# Fitting an antibody to RstC

The binder, an antibody Fv, covers a mostly helical surface of the bacterial protein RstC. Its light chain meets a largely polar stretch, while its heavy chain lies across a more hydrophobic patch and the target's N-terminal loop.

Target sequence: MTVKEYTLSDLESKLNEISNISIFLGTGDCPKEIAYNLHDHMNDQIEELQGMVSFMRIYPQIKAQEQLDSPQKELTP

Starting design: VH: QVQLVQSGAEVKKPGASVKVSCKAFGYWFFVVLIHWVRQAPGQGLEWVGWINPYNRPTRYAQKFQGRVTMTRDTSISTAYMELSRLRSDDTAVYYCARQLRPPFPALESWGQGTMVTVSS VL: DIQMTQSPSSVSASVGDRVTIACQASQYVFDKLNWYQQRPGKAPQLLIYKATILQSGVPSRFSGSGSGTDFTLTINSLQPEDFATYYCQQSSLASSTFGGGTKLEIK

Backbone model:
Amino acid sequence: MTVKEYTLSDLESKLNEISNISIFLGTGDCPKEIAYNLHDHMNDQIEELQGMVSFMRIYPQIKAQEQLDSPQKELTP
Amino acid sequence: QVQLVQSGAEVKKPGASVKVSCKAFGYWFFVVLIHWVRQAPGQGLEWVGWINPYNRPTRYAQKFQGRVTMTRDTSISTAYMELSRLRSDDTAVYYCARQLRPPFPALESWGQGTMVTVSS
Amino acid sequence: DIQMTQSPSSVSASVGDRVTIACQASQYVFDKLNWYQQRPGKAPQLLIYKATILQSGVPSRFSGSGSGTDFTLTINSLQPEDFATYYCQQSSLASSTFGGGTKLEIK
């Protein structure tokens, strides 16, 4: 099973969500309890984006390893 | 098929430390978070924290701050959880679990669990 | 921390029944809610993530619904292998918490 690489569109979508939350929080129109909750949610989105970037950084290594493991195991006695 | 294999059961005295290992098989070790979750006998699940095995960030539940350390050794695809200053209410099965790939923070694969017993 | 309240704590039901399990968060958690099944003596297994998405290999009789603070796991046409304890989990990466569990007993 091949591991799908993230696209720039995937990253842009996450980044836009983070940006929208940040802009909204910056208005000061939000009750404190909701603002804290949104800030925590924004931090979760940032962690998720960092995970996606880390995946992309090592994706060539993952792809190369999958190719070696699959063909080699079937062909060697 | 099991993708995470944990170290064996431990018996410890109060005040000691325990280090549980979790060996991952396959390429996923470097791209997803490894979580630790414990379950005291007859009790529910309790989240302990996570480690990103690629670049080493960690997050711990507030209850364990200062007593838990999560590390990894990428050369053998192994994550570790060390819990110090043990007390009897730390007696539990400790699970490692692999998160789904980002952005899905759900625990897809679980180790078999490691029983840690703390008794005098 | 966000508290997760599961109800009921236990339920007895017959094969073929429809069972619902509720999970309530003390704060808004968006769709960051997962469901797990734990059979006696086994590690938990993921059933549903992101409130409604069925994990690969999980039978279609399982479904999840809800968002925000109120979530439901539904098991249609209960089978003998569904005897287990079920947990919800709010999955914030800053601090995650599990519900107290619901033990499903099958006669």

Numbering is sequential along each chain. Binder residues are marked heavy or light, and all others are the target's. Every structure and effect here is computed, and none has been confirmed by experiment. Each candidate is made from, and compared with, the incumbent, the best design so far.

## 1. Light K32->L

Problem: What does light K32->L do in CDR-L1?

Solution: The predicted effect is negative. Lysine packs against and hydrogen-bonds to H41 and forms a salt bridge with D44. The candidate cannot be placed reliably, but leucine's inability to make either polar interaction probably explains the loss.

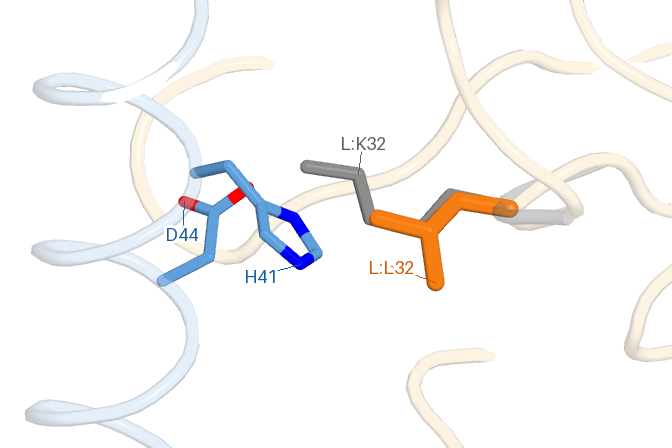
Light K32->L overlaid on the incumbent's pose, with the old side chain gray, the new orange, and target H41 and D44 blue. Only one of the repeated predictions is pictured each time, with dashes for its possible hydrogen bonds; a bond that most other predictions lack is treated as absent in the text.

## 2. Light A94->Q

Problem: How does light A94->Q fare in CDR-L3?

Solution: Its predicted effect is positive, making this the incumbent. Alanine only grazes D44. In a shifted pose, glutamine hydrogen-bonds to D44 through both backbone and side chain and rests against D40 and N43. That apparently outweighs losses elsewhere, including heavy R59's salt bridge with E47.

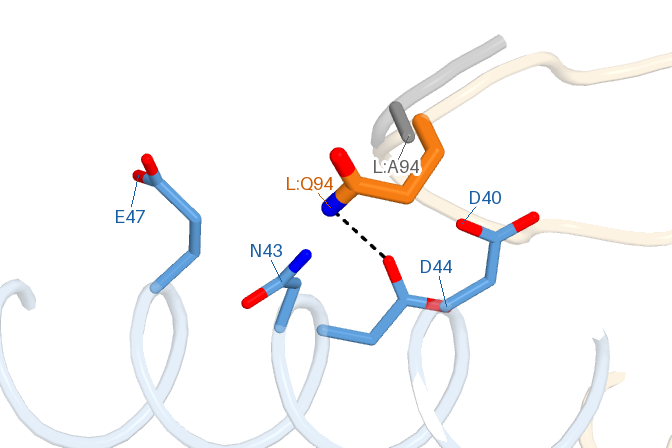
Light A94->Q with D40, N43, D44 and E47.

## 3. Heavy F30->L and R101->G

Problem: What follows from pairing heavy F30->L with heavy R101->G?

Solution: Together they have a negative predicted effect. In CDR-H1, leucine loses phenylalanine's packing against Q72 and L75. In CDR-H3, arginine hydrogen-bonds to the K4 backbone and lies against Y6 and F55, whereas glycine merely brushes T2. Either loss could be responsible.

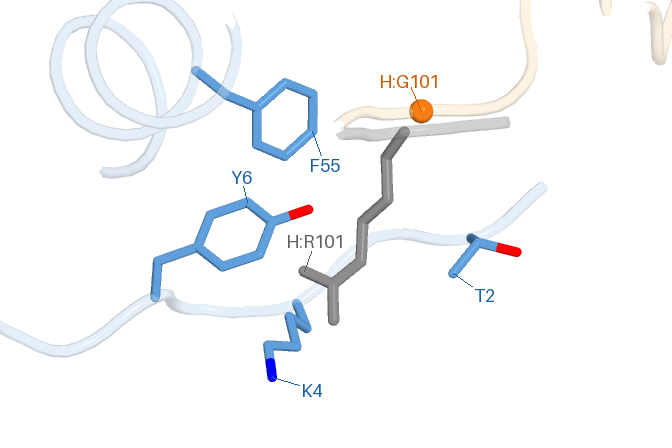
Heavy R101->G with T2, K4, Y6 and F55.

## 4. Heavy R101->W

Problem: How does an aromatic ring fare, with heavy R101->W?

Solution: The predicted effect is strongly negative, and no trustworthy pose emerges. Rigid, bulky tryptophan may fit poorly where flexible arginine reaches K4, Y6 and F55.

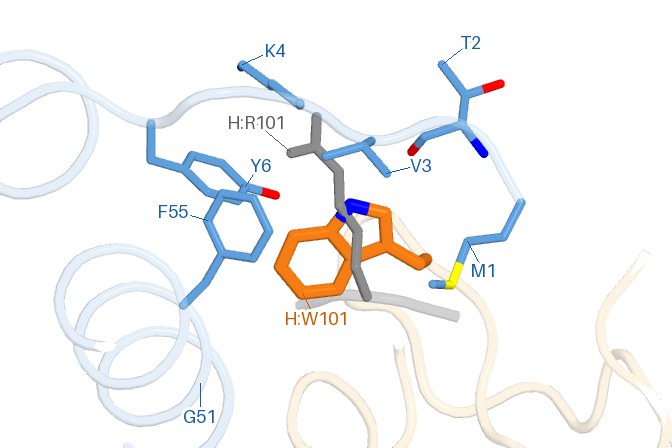
Heavy R101->W with the target's N-terminal residues, G51 and F55.

## 5. Heavy W28->M

Problem: What happens with heavy W28->M in CDR-H1?

Solution: The predicted effect is about neutral, so the incumbent stays. Although the pose shifts, methionine lies against F55 as tryptophan does, suggesting that this hydrophobic contact needs no ring.

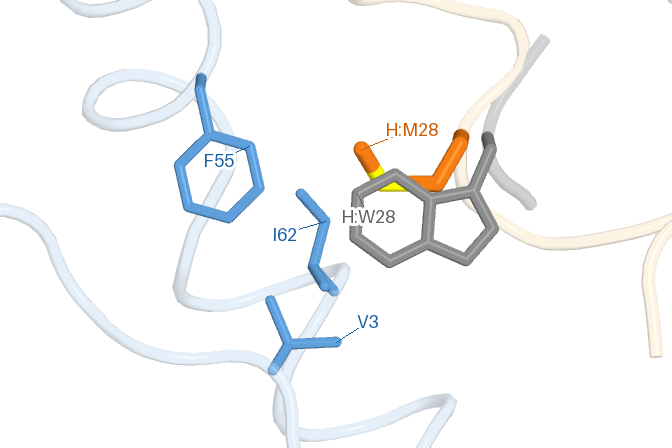
Heavy W28->M with V3, F55 and I62.

## 6. Heavy V31->L and P103->A

Problem: What do heavy V31->L and heavy P103->A do together?

Solution: The pair has a strongly negative predicted effect. In the incumbent, valine touches F55 and I58, and proline touches E48 and M52. The candidate's placement is uncertain, and this comparison cannot separate the two mutations.

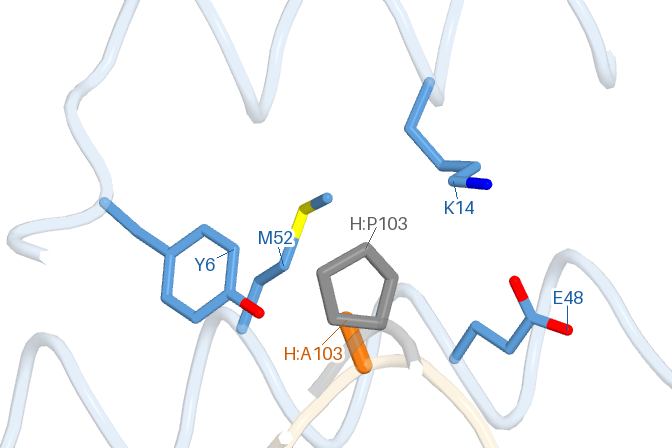
Heavy P103->A with Y6, K14, E48 and M52.

## 7. Light F30->S

Problem: What comes of light F30->S in CDR-L1?

Solution: A strongly negative effect is predicted, with no dependable pose. Phenylalanine covers L38 and H41, a helical surface that small, polar serine probably cannot span.

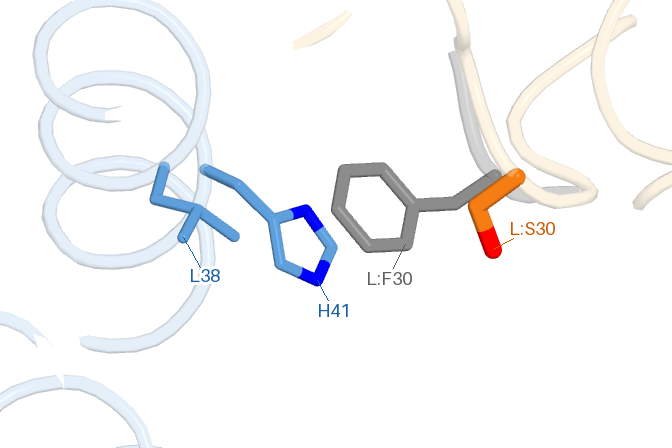
Light F30->S overlaid on the incumbent's pose, with L38 and H41.

## 8. Heavy R101->K

Problem: How does the charge-preserving heavy R101->K compare?

Solution: It is roughly neutral in predicted effect and is not kept. Lysine retains the hydrogen bond to the K4 backbone and the F55 contact, trading Y6 packing for V3 and K4. Another long, flexible, basic side chain seems to serve about equally well.

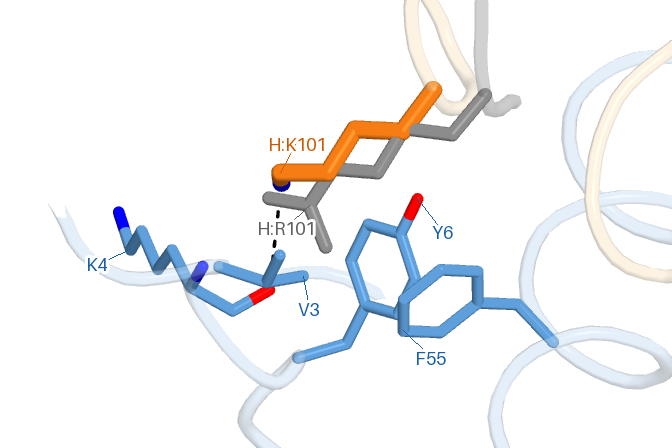
Heavy R101->K with V3, K4, Y6 and F55.

## 9. Light L93->S

Problem: What does light L93->S change in CDR-L3?

Solution: The predicted effect is strongly negative, and the candidate lacks a reliable pose. Leucine hydrogen-bonds to D44 through its backbone, which serine could also do, so that contact does not explain the result.

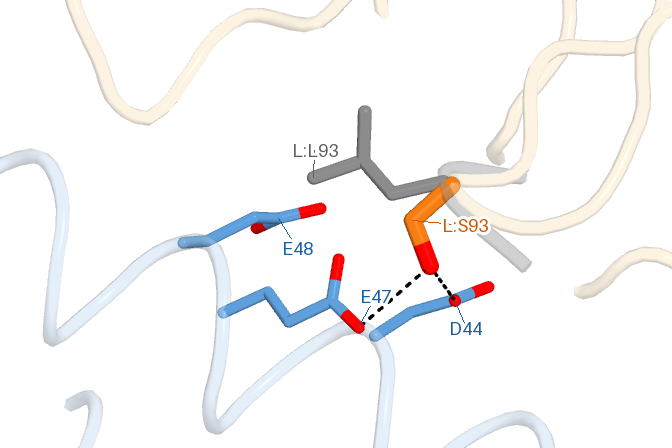
Light L93->S with D44, E47 and E48.

## 10. Heavy Y27->W and V31->F

Problem: What happens when heavy Y27->W and heavy V31->F add bulk to CDR-H1?

Solution: Their joint predicted effect is negative. Tryptophan adds V3 and Y59 to tyrosine's I62 contact, and phenylalanine adds I62 to valine's F55 and I58. However, the pose shifts and heavy R101 leaves F55, so the extra bulk may disturb the wider fit.

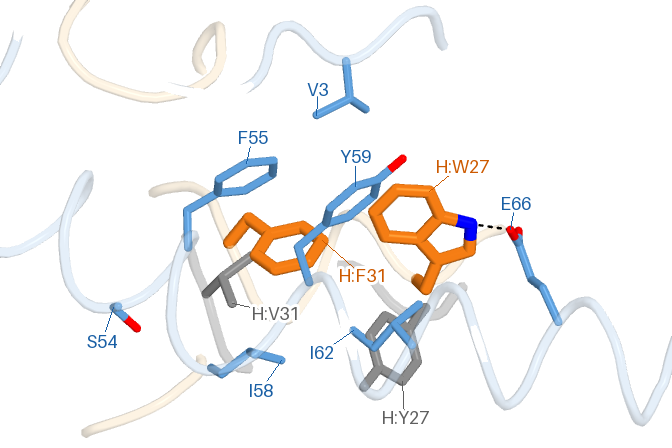
Heavy Y27->W and V31->F with V3, F55, I58, Y59 and I62.

## 11. Heavy L33->S and light F30->Y

Problem: How do heavy L33->S and light F30->Y fare together?

Solution: The predicted effect is positive, and both enter the incumbent. Neither residue at heavy 33 touches the target consistently. Light Y30 keeps phenylalanine's H41 contact but drops L38. As the pose shifts, heavy Y27 meets E66 and hydrogen-bonds to D69, heavy F30 reaches I62, and heavy R101 loses its K4 hydrogen bond. The repositioning may explain the gain, but neither mutation can be credited alone.

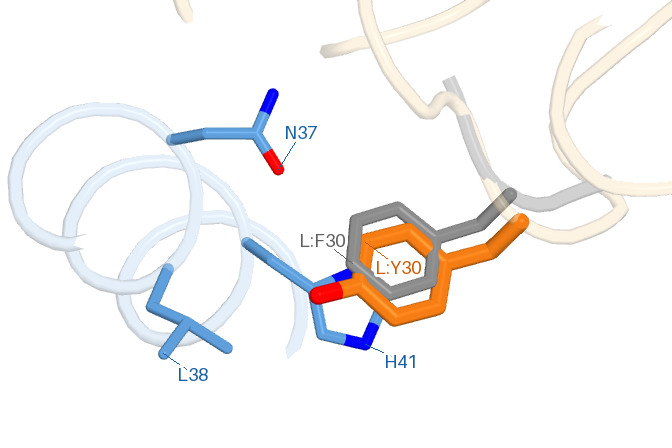
Light F30->Y with N37, L38 and H41.

## 12. Heavy R101->I and P103->F

Problem: What results from heavy R101->I with heavy P103->F?

Solution: The predicted effect is strongly negative, leaving no credible pose. The incumbent's arginine contacts V3, Y6 and F55, and its proline contacts K14, E48 and M52. Either hydrophobic replacement might upset the fit of CDR-H3.

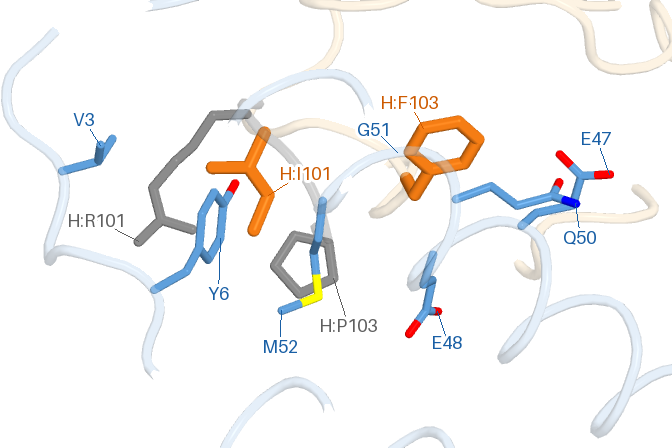
Heavy R101->I and P103->F overlaid on the incumbent's pose, with V3, Y6, E48 and M52.

## 13. Heavy R101->V

Problem: What does heavy R101->V do by itself?

Solution: It gives a negative predicted effect. Valine keeps F55 and touches M1 but gives up V3 and Y6, while heavy Y27 loses E66 and D69. Despite new contacts elsewhere, a short, uncharged side chain seems a poor substitute.

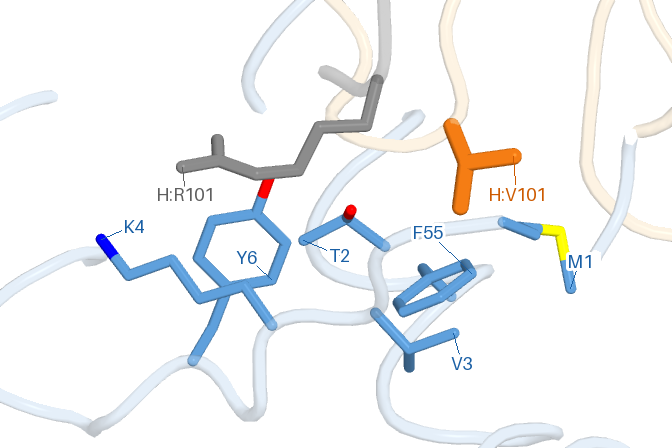
Heavy R101->V with M1, V3, Y6 and F55.

## 14. Heavy P103->V

Problem: How does heavy P103->V fare alone?

Solution: Its predicted effect is strongly negative. Valine keeps E48 and M52 and exchanges K14 for Y6 and G51. Neighbouring heavy P102, however, loses its backbone hydrogen bond to Y6 and its packing against G51 and M52. Proline's constrained backbone probably holds that neighbour in place.

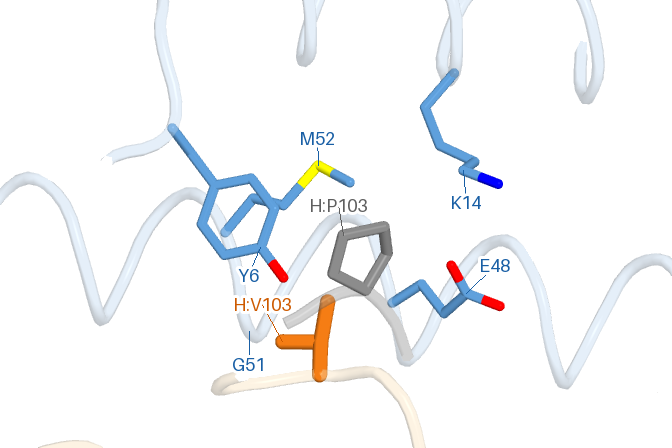
Heavy P103->V with Y6, K14, E48, G51 and M52.

## 15. Heavy Y54->N and P103->N

Problem: What do two asparagines, heavy Y54->N and heavy P103->N, bring?

Solution: They bring a strongly negative predicted effect and an unresolved pose. The CDR-H2 tyrosine lies over G51 and S54, and the proline against K14, E48 and M52. Losing proline's rigidity is a plausible cause, though losing the aromatic ring may also matter.

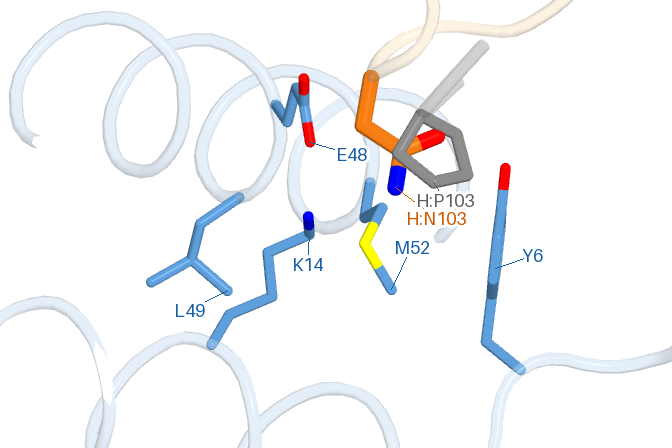
Heavy P103->N overlaid on the incumbent's pose, with Y6, K14, E48 and M52.

## 16. Heavy V31->L

Problem: What does heavy V31->L do on its own?

Solution: The predicted effect is positive, and this candidate becomes the incumbent. Leucine keeps valine's F55 and I58 contacts and extends to M1, Y59 and I62, apparently filling the hydrophobic patch better. Heavy R56 also gains a hydrogen bond to Q50. This points to heavy P103->A as the liability in candidate 6, although the background differs.

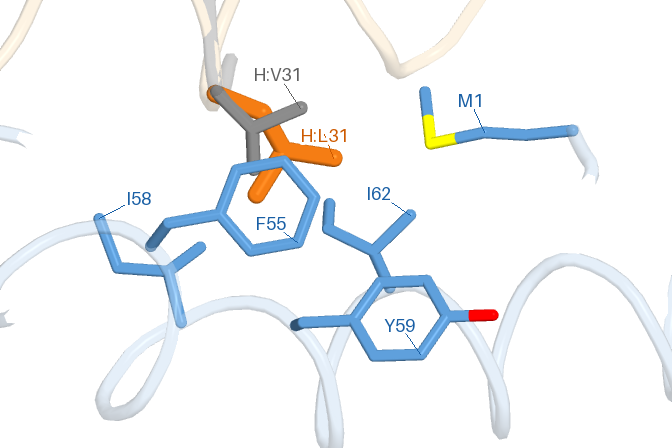
Heavy V31->L with M1, F55, I58, Y59 and I62.

## 17. Light S92->E

Problem: How does light S92->E fare in CDR-L3?

Solution: A strongly negative effect is predicted. Serine hydrogen-bonds to D44, whereas glutamate puts a like charge beside it. Glutamate does bond to H41, but light K32 loses its own hydrogen bond there. Repulsion from D44 probably outweighs the new contacts.

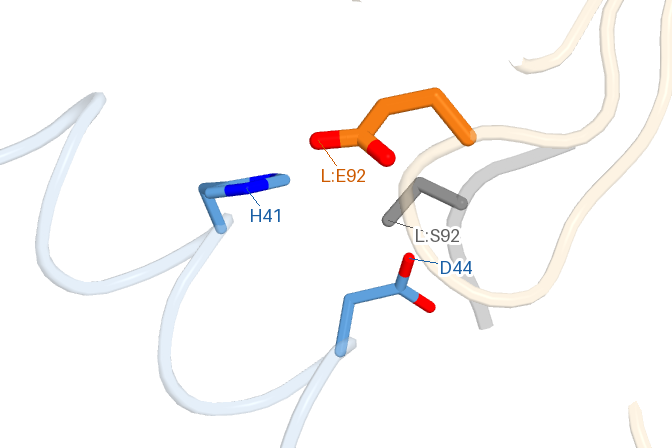
Light S92->E with H41 and D44.

## What does this target want from a binder?

Candidate 16 is the best overall, carrying heavy V31->L and L33->S with light F30->Y and A94->Q. It ranks far above the start, and its predicted interface is moderately confident.

Final design: VH: QVQLVQSGAEVKKPGASVKVSCKAFGYWFFLVSIHWVRQAPGQGLEWVGWINPYNRPTRYAQKFQGRVTMTRDTSISTAYMELSRLRSDDTAVYYCARQLRPPFPALESWGQGTMVTVSS VL: DIQMTQSPSSVSASVGDRVTIACQASQYVYDKLNWYQQRPGKAPQLLIYKATILQSGVPSRFSGSGSGTDFTLTINSLQPEDFATYYCQQSSLQSSTFGGGTKLEIK

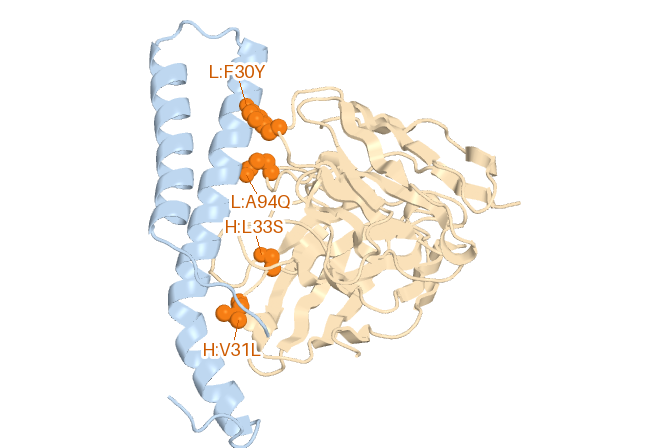
The final complex, with the target pale blue, the binder pale orange and side chains that differ from the start as orange spheres.

Around D44, the predictions favor positive charge and hydrogen-bond donors: light K32, S92 and Q94, plus the backbone of light L93, where leucine outranks serine. Beside H41, they favor an aromatic ring at light 30.

On the hydrophobic patch from F55 to I62, they favor leucine at heavy 31. In CDR-H3, they favor a long, basic side chain at heavy 101 and proline at heavy 103, which seems to position heavy P102 against Y6, G51 and M52.

The predictions argue against an acid beside D44, serine at light 30 or 93, tryptophan or valine at heavy 101, and replacing heavy P103. Extra bulk deserves caution too, since larger rings at heavy 27 and 31 together touch more of the target yet rank lower.